The site on this HutD family protein from Micrococcaceae posed a mixed chemical problem. It offered exposed strand backbone and nonpolar side chains, bordered by arginines and glutamates, so a binder had to cover a greasy surface while compensating polar groups for the water they lost. All structures and outcomes described here came from computation, and none was measured.

Target sequence: MLIIPFASLKPQPWRNAGGTTREIAAGGNADTPDWRLSIADLDQAGSFSAFPGLERTFMLIEGEVVELTVDGEVRRLERFRPLRFDGGSAVSCALPTGPCRALNIMVRKDAAGAGILVAELSKKQPLALAEGQFAVLLQGKAEASDGSGTQQLDVFDTVAGAASGPAQEHGVEIAGRGFAALISVFAQAHPED

Starting minibinder, 63 residues: MIEITPLRNPKGEVAYIRVRVSLGPYFLDITFPAGKDATPEVIERKAREAREALLREAERVAR

Modelled complex:
């Protein structure tokens, strides 16, 4: 069972000093990853870097509001609402309620796709994580388990899913109280129009 | 499932309407100010928008 502690992630400052990014995981092509999952701290209003050829999904996970301007169109985002947009877009942010934290997944459009939803956790109905899925604890108290063990999670820890094989009926499960982001990354040979 | 929750300010007055749509453990919320513009028609439209967004993202998560 793979758990990526938030405390183990290294913050990387942005060139414009507007925030930091912590990469959680990346995968696919060894030279140029097909996808990257990260947590960003947004400390000041400013521009995001553009990433032509990528699809970006952005979701506020701490703080109250962020205002993104995407190609001149303003979007007001509350917590736990994902916004998917072209990574090549011109993006800037305003922080009307101060600093925020966001979850990001970027994928190469010709290789991968992604989805993000927030789930309410349950002790009675654990959330199963398949291969290609990740969960990030957003609020509350939870534990991750597989057939061999159980581990308590801290807020913003990430759990990677796994394939259920003949030796293990259940892959990875998360149970508890609170909220988690479920991220799914899947193979995609060509983008659809 | 669709849940509509009035959110109250410290005076006990309804200040916001939260519309939550759910699919299994997954949910999306839309919160907007209560008042004369928060009519039943506006609430229904917000719920449809949230449900459509939830279904789109759930489809992608399931892939």
């Amino acid at each position: 069972m793979l758990i990526i502690p938030f405390a183990s992630l290294k913050p990387q400052p942005w060139r414009n000093a507007g925030g930091t990014t912590r990469e959680i995981a990346a995968g696919g092509n060894a030279d140029t990853p097909d996808w990257r999952l990260s947590i960003a701290d947004l400390d000041q209003a400013g521009s995001f870097s553009a990433f032509p050829g990528l699809e970006r999904t952005f979701m506020l996970i701490e703080g109250e509001v962020v205002e993104l301007t995407v190609d001149g169109e303003v979007r007001r985002l509350e917590r736990f609402r994902p916004l998917r947009f072209d990574g090549g877009s011109a993006v800037s942010c305003a922080l009307p309620t101060g600093p925020c934290r966001a979850l990001n997944i970027m994928v190469r459009k010709d290789a991968a796709g992604a989805g993000i939803l927030v789930a309410e956790l349950s002790k009675k109905q654990p959330l199963a994580l398949a291969e290609g899925q990740f969960a990030v604890l957003l609020q509350g108290k939870a534990e991750a388990s597989d057939g061999s063990g159980t581990q308590q999670l801290d807020v913003f820890d990430t759990v990677a899913g796994a394939a259920s094989g003949p030796a293990q009926e259940h892959g990875v499960e998360i149970a508890g109280r609170g909220f988690a982001a479920l991220i799914s990354v899947f193979a995609q040979a060509h983008p659809e129009d | 499932m669709i849940e509509i929750t009035p959110l109250r300010n410290p005076k006990g007055e309804v200040a916001y309407i939260r519309v939550r749509v759910s699919l299994g453990p997954y949910f999306l919320d839309i919160t907007f100010p209560a008042g004369k513009d928060a009519t039943p028609e506006v609430i229904e439209r917000k719920a449809r928008e949230a449900r459509e967004a939830l279904l789109r993202e759930a489809e992608r998560v399931a892939r």

The binder met the target mainly through its third strand and its helix. Each step applied several substitutions to the best design so far, called the reference, which was initially the starting design. Substitutions always refer to the binder.

## Step 1: E57W/R63W

In the binder's helix, Glu57 formed a salt bridge with target Arg84 and a hydrogen bond to the Ile116 backbone, while the terminal Arg63 lay against target Phe186. Replacing both with tryptophan was expected to hurt. No reliable complex emerged, plausibly because an indole cannot reproduce the polar contacts of a carboxylate.

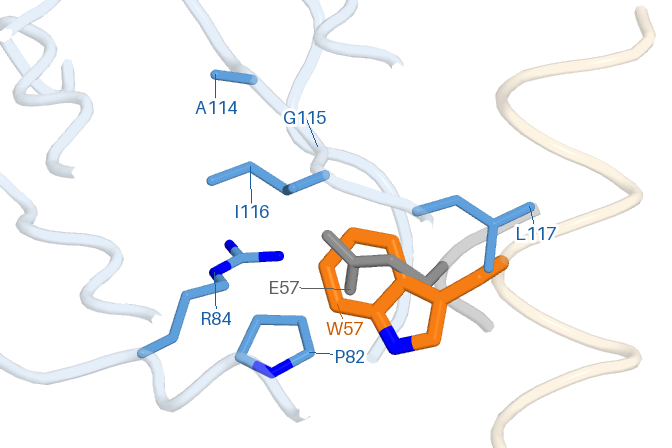
E57W, with the old side chain gray and the new one orange, beside target Pro82, Arg84 and Ile116 in blue. Only one of the repeated predictions is pictured each time, with dashes for its possible hydrogen bonds; the text goes by what most predictions agree on, which may be fewer bonds.

## Step 2: Y26Q/L28I

On the third strand, Tyr26 covered target Leu117, Ala119, Leu127 and Leu182, and Leu28 leaned on target Arg81. The pair of substitutions was expected to hurt. The binder could not be placed with confidence; polar glutamine may have suited the nonpolar patch poorly.

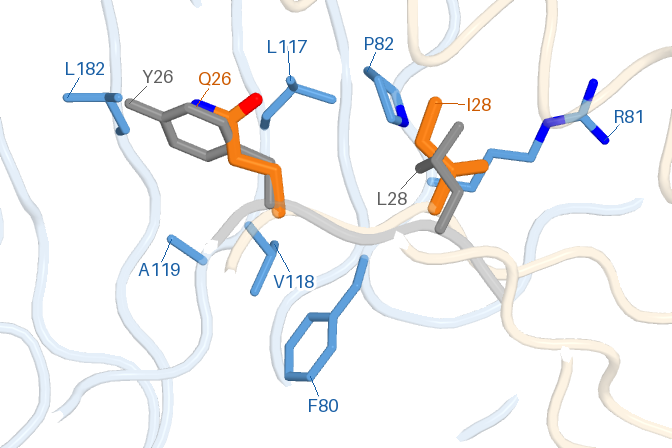
Y26Q/L28I near target Arg81, Leu117, Ala119 and Leu182.

## Step 3: R20I/F27W/A58G/R63V

Binder Phe27 paired its backbone with target Val118 and packed against Val118, Ala119, Glu120 and Phe179. Arg20 and Ala58 grazed target Glu120 and Leu117, respectively, and Arg63 met target Phe186. Together these changes were expected to hurt. With no dependable pose, crowding by the larger Trp27 was only one possible cause.

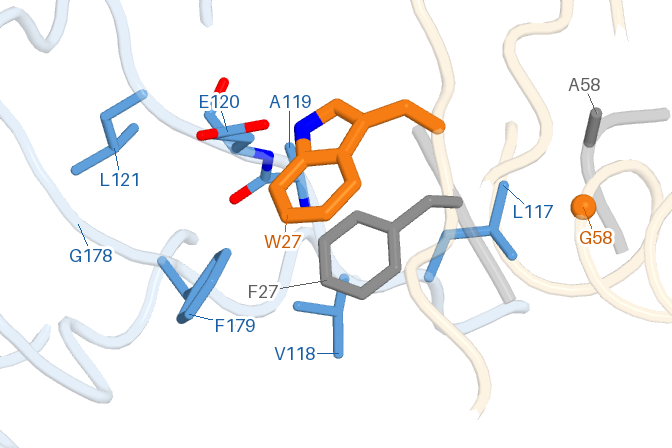
F27W/A58G laid onto the reference pose, with target Leu117, Val118 and Phe179.

## Step 4: Y26F/L54N

Binder Tyr26 and Leu54 converged on target Leu117 from strand and helix. Removing the tyrosine hydroxyl while introducing asparagine was expected to hurt. The binding mode became uncertain, perhaps because asparagine is polar and a poor helix former, although the two effects were not separated.

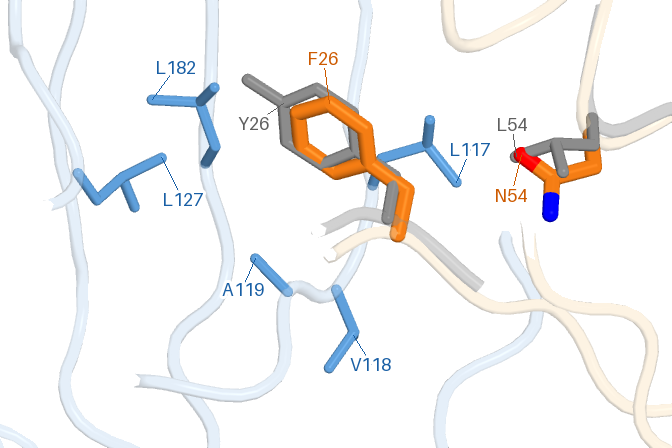
Y26F/L54N beside target Leu117, Leu127 and Leu182.

## Step 5: Y26R/F27S/L54F/R63Y

Binder Tyr26, Phe27 and Leu54 covered the target strand from Leu117 to Glu120, and Arg63 reached target Phe186. This combination was expected to hurt, and it gave no convincing complex. Exchanging the neighbouring strand aromatics for polar residues probably sacrificed nonpolar burial.

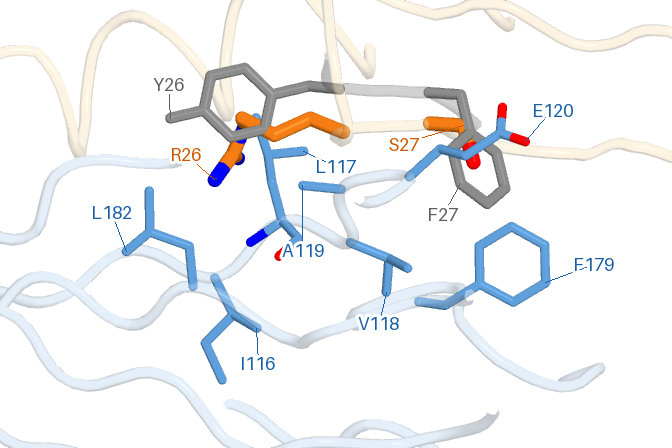
Y26R/F27S laid onto the reference pose, with target Leu117, Ala119 and Phe179.

## Step 6: Y26R/E57F/R60E/V61I

Binder Tyr26 and Val61 both touched target Leu117 and Leu182, while Glu57 and Arg60 formed salt bridges with target Arg84 and Glu55, respectively. Substituting all four was expected to hurt. No pose was trustworthy, but the loss of both charge pairs, with possible repulsion between binder Glu60 and target Glu55, offered a likely reason.

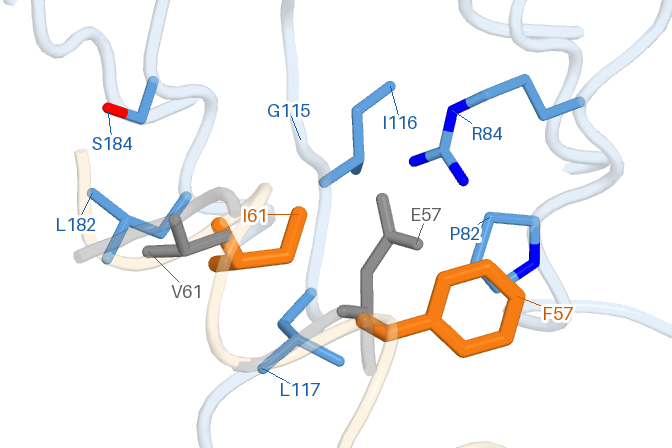
E57F/V61I laid onto the reference pose, with target Arg84, Leu117 and Ser184.

## Step 7: F27M/D29N/L54R/A58L

Binder Phe27 rested on target Val118 and Phe179, and Asp29 brushed target Arg81. In the helix, Leu54 packed against target Leu117, which Ala58 only just reached. The set was expected to hurt and left the binder's placement unresolved. A charged Arg54 beside that leucine may have been unfavourable.

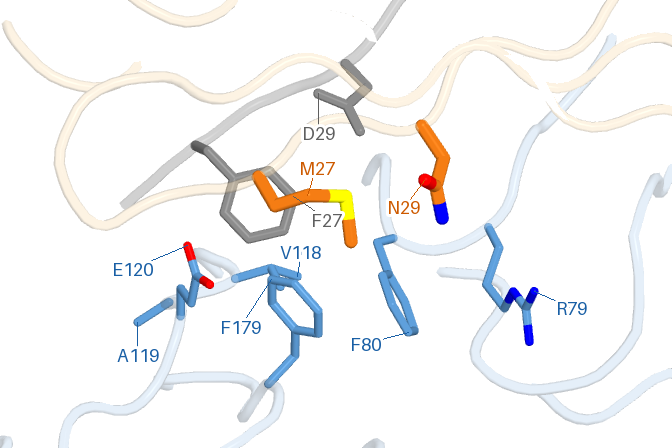
F27M/D29N near target Phe80, Val118 and Phe179.

## Step 8: F27Q/R60Y

Binder Phe27 contacted target Val118 and Phe179, while Arg60 paired with target Glu55 and hydrogen-bonded to the Ala114 backbone. Glutamine and tyrosine in their places were expected to hurt. No reliable arrangement was found; presumably nonpolar packing, charge pairing or both had suffered.

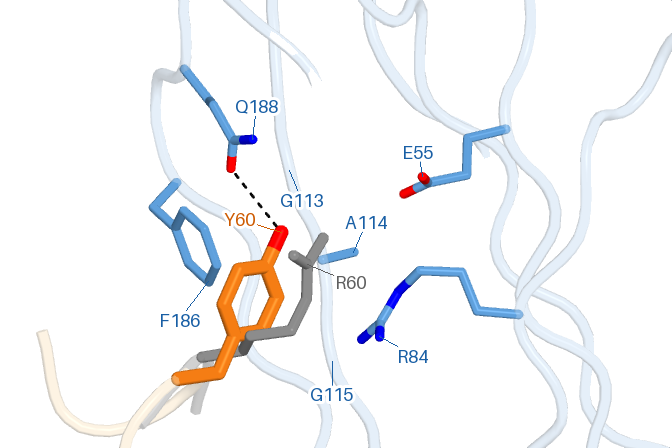
R60Y among target Glu55, Arg84, Ala114 and Phe186.

## Step 9: F27L/L28I/E57Y/R60A

On the binder strand, Phe27 met target Val118 and Phe179, and Leu28 met target Arg81. Glu57 and Arg60 supplied the helix's salt bridges. Changing these together was expected to hurt. The pose was uncertain, and removal of the charges seemed a likelier cause than the milder strand substitutions.

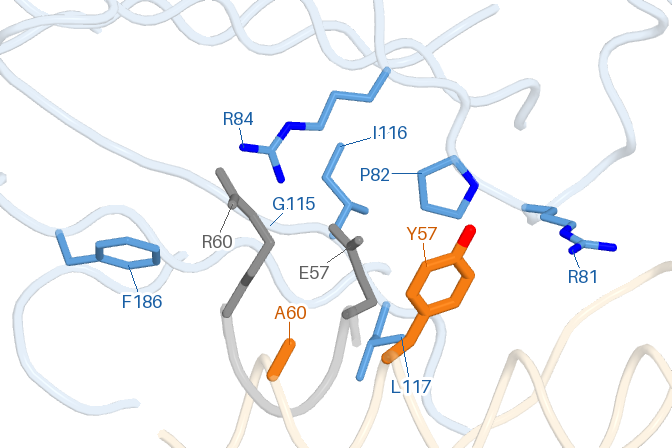
E57Y/R60A near target Arg84, Ile116 and Phe186.

## Step 10: Y26E/I30R

Binder Tyr26 sat on the patch around target Leu117, whereas Ile30 scarcely reached target Arg81. Charges at both positions were expected to hurt. No credible complex resulted, possibly because glutamate was costly to bury or because the new arginine faced a like charge.

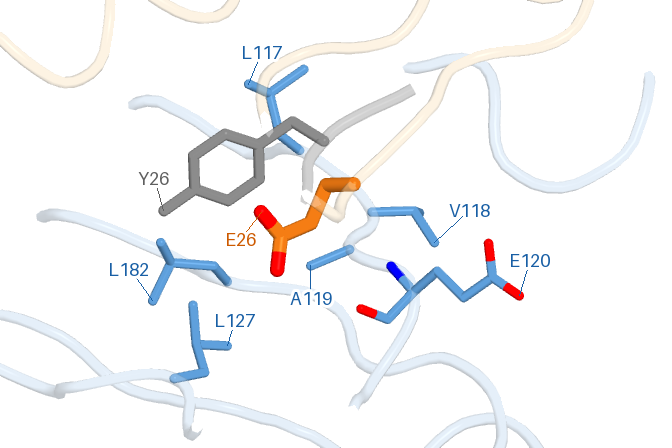
Y26E laid onto the reference pose, with target Leu117, Leu127 and Leu182.

## Step 11: P25N/Y26W/I30Y/R63F

Binder Pro25 made a backbone hydrogen bond with target Glu120, next to Tyr26 on the nonpolar patch. Ile30 skimmed target Arg81, and Arg63 touched target Phe186. These substitutions were expected to make little difference, so the starting design remained the reference.

Asn25 kept the backbone bond, and Trp26 covered target Leu117, Ala119 and Leu182, suggesting that another large aromatic could serve there. Tyr30 packed against target Arg81, and Phe63 against target Gln133. Any gains may have been offset by lost packing on target Glu120, Leu127, Ser184 and Phe186.

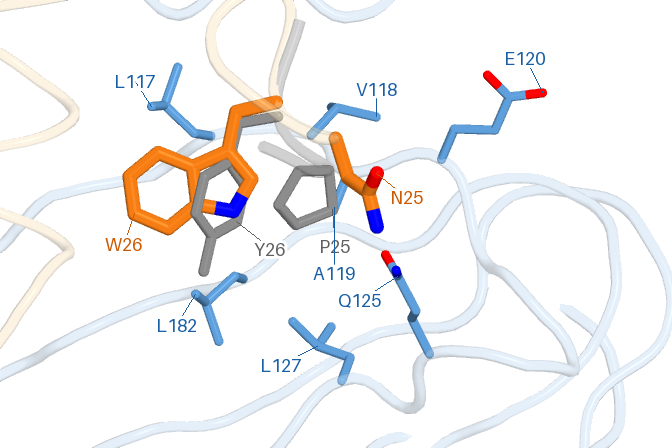
P25N/Y26W beside target Leu117, Ala119, Glu120 and Leu182.

## Step 12: V21L/L28T/A47V/E57F

Binder Val21 and Ala47 had no persistent target contact, Leu28 touched target Arg81, and Glu57 bonded to target Arg84 and Ile116. The changes were expected to hurt, and no pose was well defined. Losing Glu57 again offered an explanation, though effects on the binder's own fold could not be excluded.

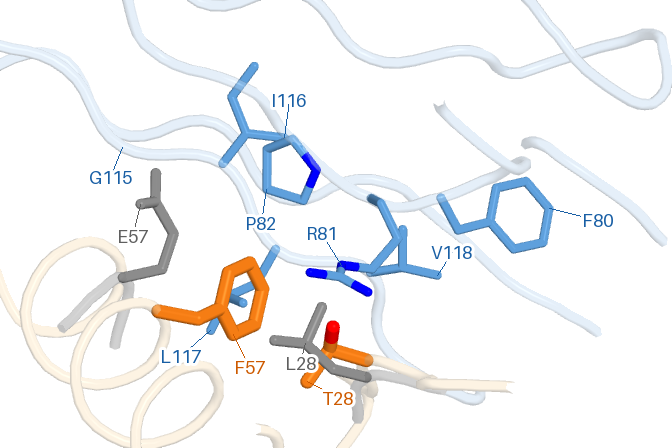
L28T/E57F laid onto the reference pose, with target Arg81, Pro82 and Ile116.

## Step 13: R56E/A58M

In the helix, Arg56 made no lasting target contact, and Ala58 only grazed target Leu117. This pair was expected to help greatly, and the variant became the reference.

Met58 now packed against target Leu117, while Glu56 lightly touched target Arg84. Binder Leu54 eased away from that leucine, and Phe27 from target Glu120. The long, flexible methionine probably filled space that alanine left open, and the charge reversal may have suited the nearby arginine. Neither substitution was tested alone.

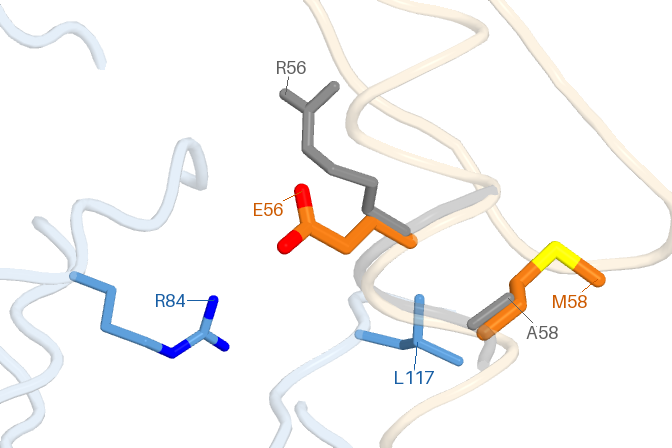
R56E/A58M with target Arg84 and Leu117.

## Step 14: I30A/L54V/E57S/R63H

In the new reference, Ile30 and Arg63 rested on target Arg81 and Phe186, respectively. Leu54 brushed target Leu117, and Glu57 retained its bonds to target Arg84 and Ile116. Replacing the four was expected to hurt severely. The binder had no dependable placement, plausibly because serine lost the salt bridge while the other shorter side chains reduced packing.

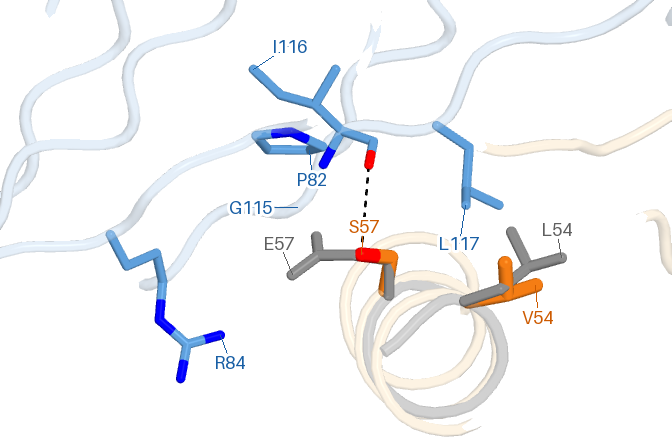
L54V/E57S near target Arg84, Ile116 and Leu117.

## Step 15: F27L/D29F/I30N/V61A

Binder Phe27 lay against target Phe80, Val118 and Phe179. Asp29 barely reached target Glu78 and Arg81, Ile30 leaned on that arginine, and Val61 covered target Gly115 to Leu117, Leu182 and Ser184. The combination was expected to help and was carried forward as the reference.

Leu27 preserved the backbone bond to target Val118. Phe29 packed against target Arg79 and Phe80 and paired with the Phe80 backbone, while Asn30 hydrogen-bonded to target Arg81. On the second strand, Tyr16 reached target Val65, and Arg18 formed a salt bridge with target Glu64, albeit near the like-charged Arg79. This broader strand interface probably outweighed the losses: Ala61 touched only target Leu117, and Tyr26 left target Leu127 and Leu182.

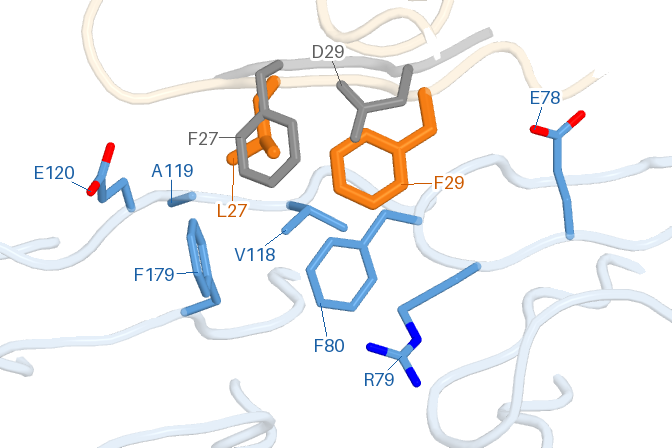
F27L/D29F with target Arg79, Phe80, Val118 and Phe179.

## Step 16: V19I/L27F/E56R/E57Q

Binder Val19 had no stable target contact, Leu27 lay along target Val118 to Glu120, Glu56 grazed target Arg84, and Glu57 bonded to target Arg84 and Ile116. These substitutions were expected to hurt and were not retained.

Ile19 and Arg56 made no steady contact, and Phe27 added packing on target Phe80. Gln57 touched only target Pro82, having lost both polar bonds, and contacts with target Glu64, Val65 and Arg79 were also lost. Removing negative charge near target Arg84 was a plausible cause, though it was not isolated.

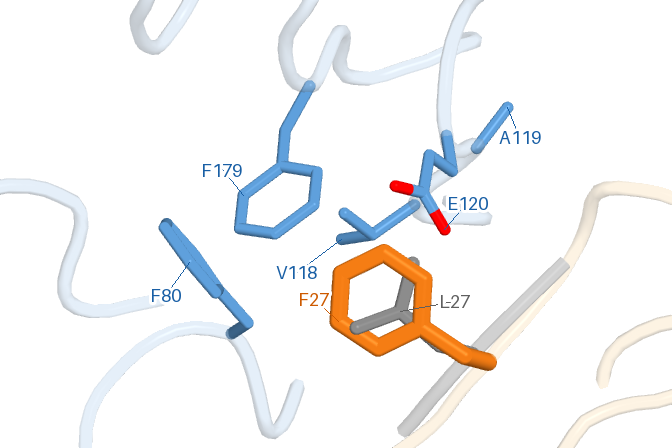
L27F beside target Phe80, Val118, Glu120 and Phe179.

## What the predictions favoured

The best design came from step 15 and carried F27L/D29F/I30N/R56E/A58M/V61A. Relative to the start, these substitutions together were expected to help greatly, and the interface was modelled with confidence.

Final sequence: MIEITPLRNPKGEVAYIRVRVSLGPYLLFNTFPAGKDATPEVIERKAREAREALLEEMERAAR

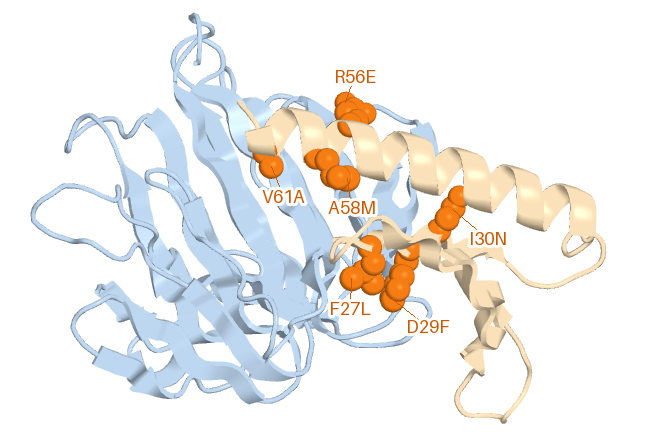
The final complex, with the target pale blue, the binder pale orange and side chains that differ from the start as orange spheres.

The predictions favoured a binder strand whose backbone bonded to target Glu120, Val118 and Phe80 through positions 25, 27 and 29. Its preferred side chains were tyrosine or tryptophan at 26, leucine or phenylalanine at 27, and phenylalanine at 29 alongside asparagine at 30. On the helix, they favoured Glu57 facing target Arg84, Arg60 facing target Glu55, and Met58 on target Leu117, accompanied by Glu56. Alanine was tolerated at 61.

They argued against replacing Glu57 or Arg60, and against strongly polar or charged side chains at 26, 27 or 54. Every variant with such a change fared worse, but because substitutions always came in groups, these preferences for individual positions remained inferences.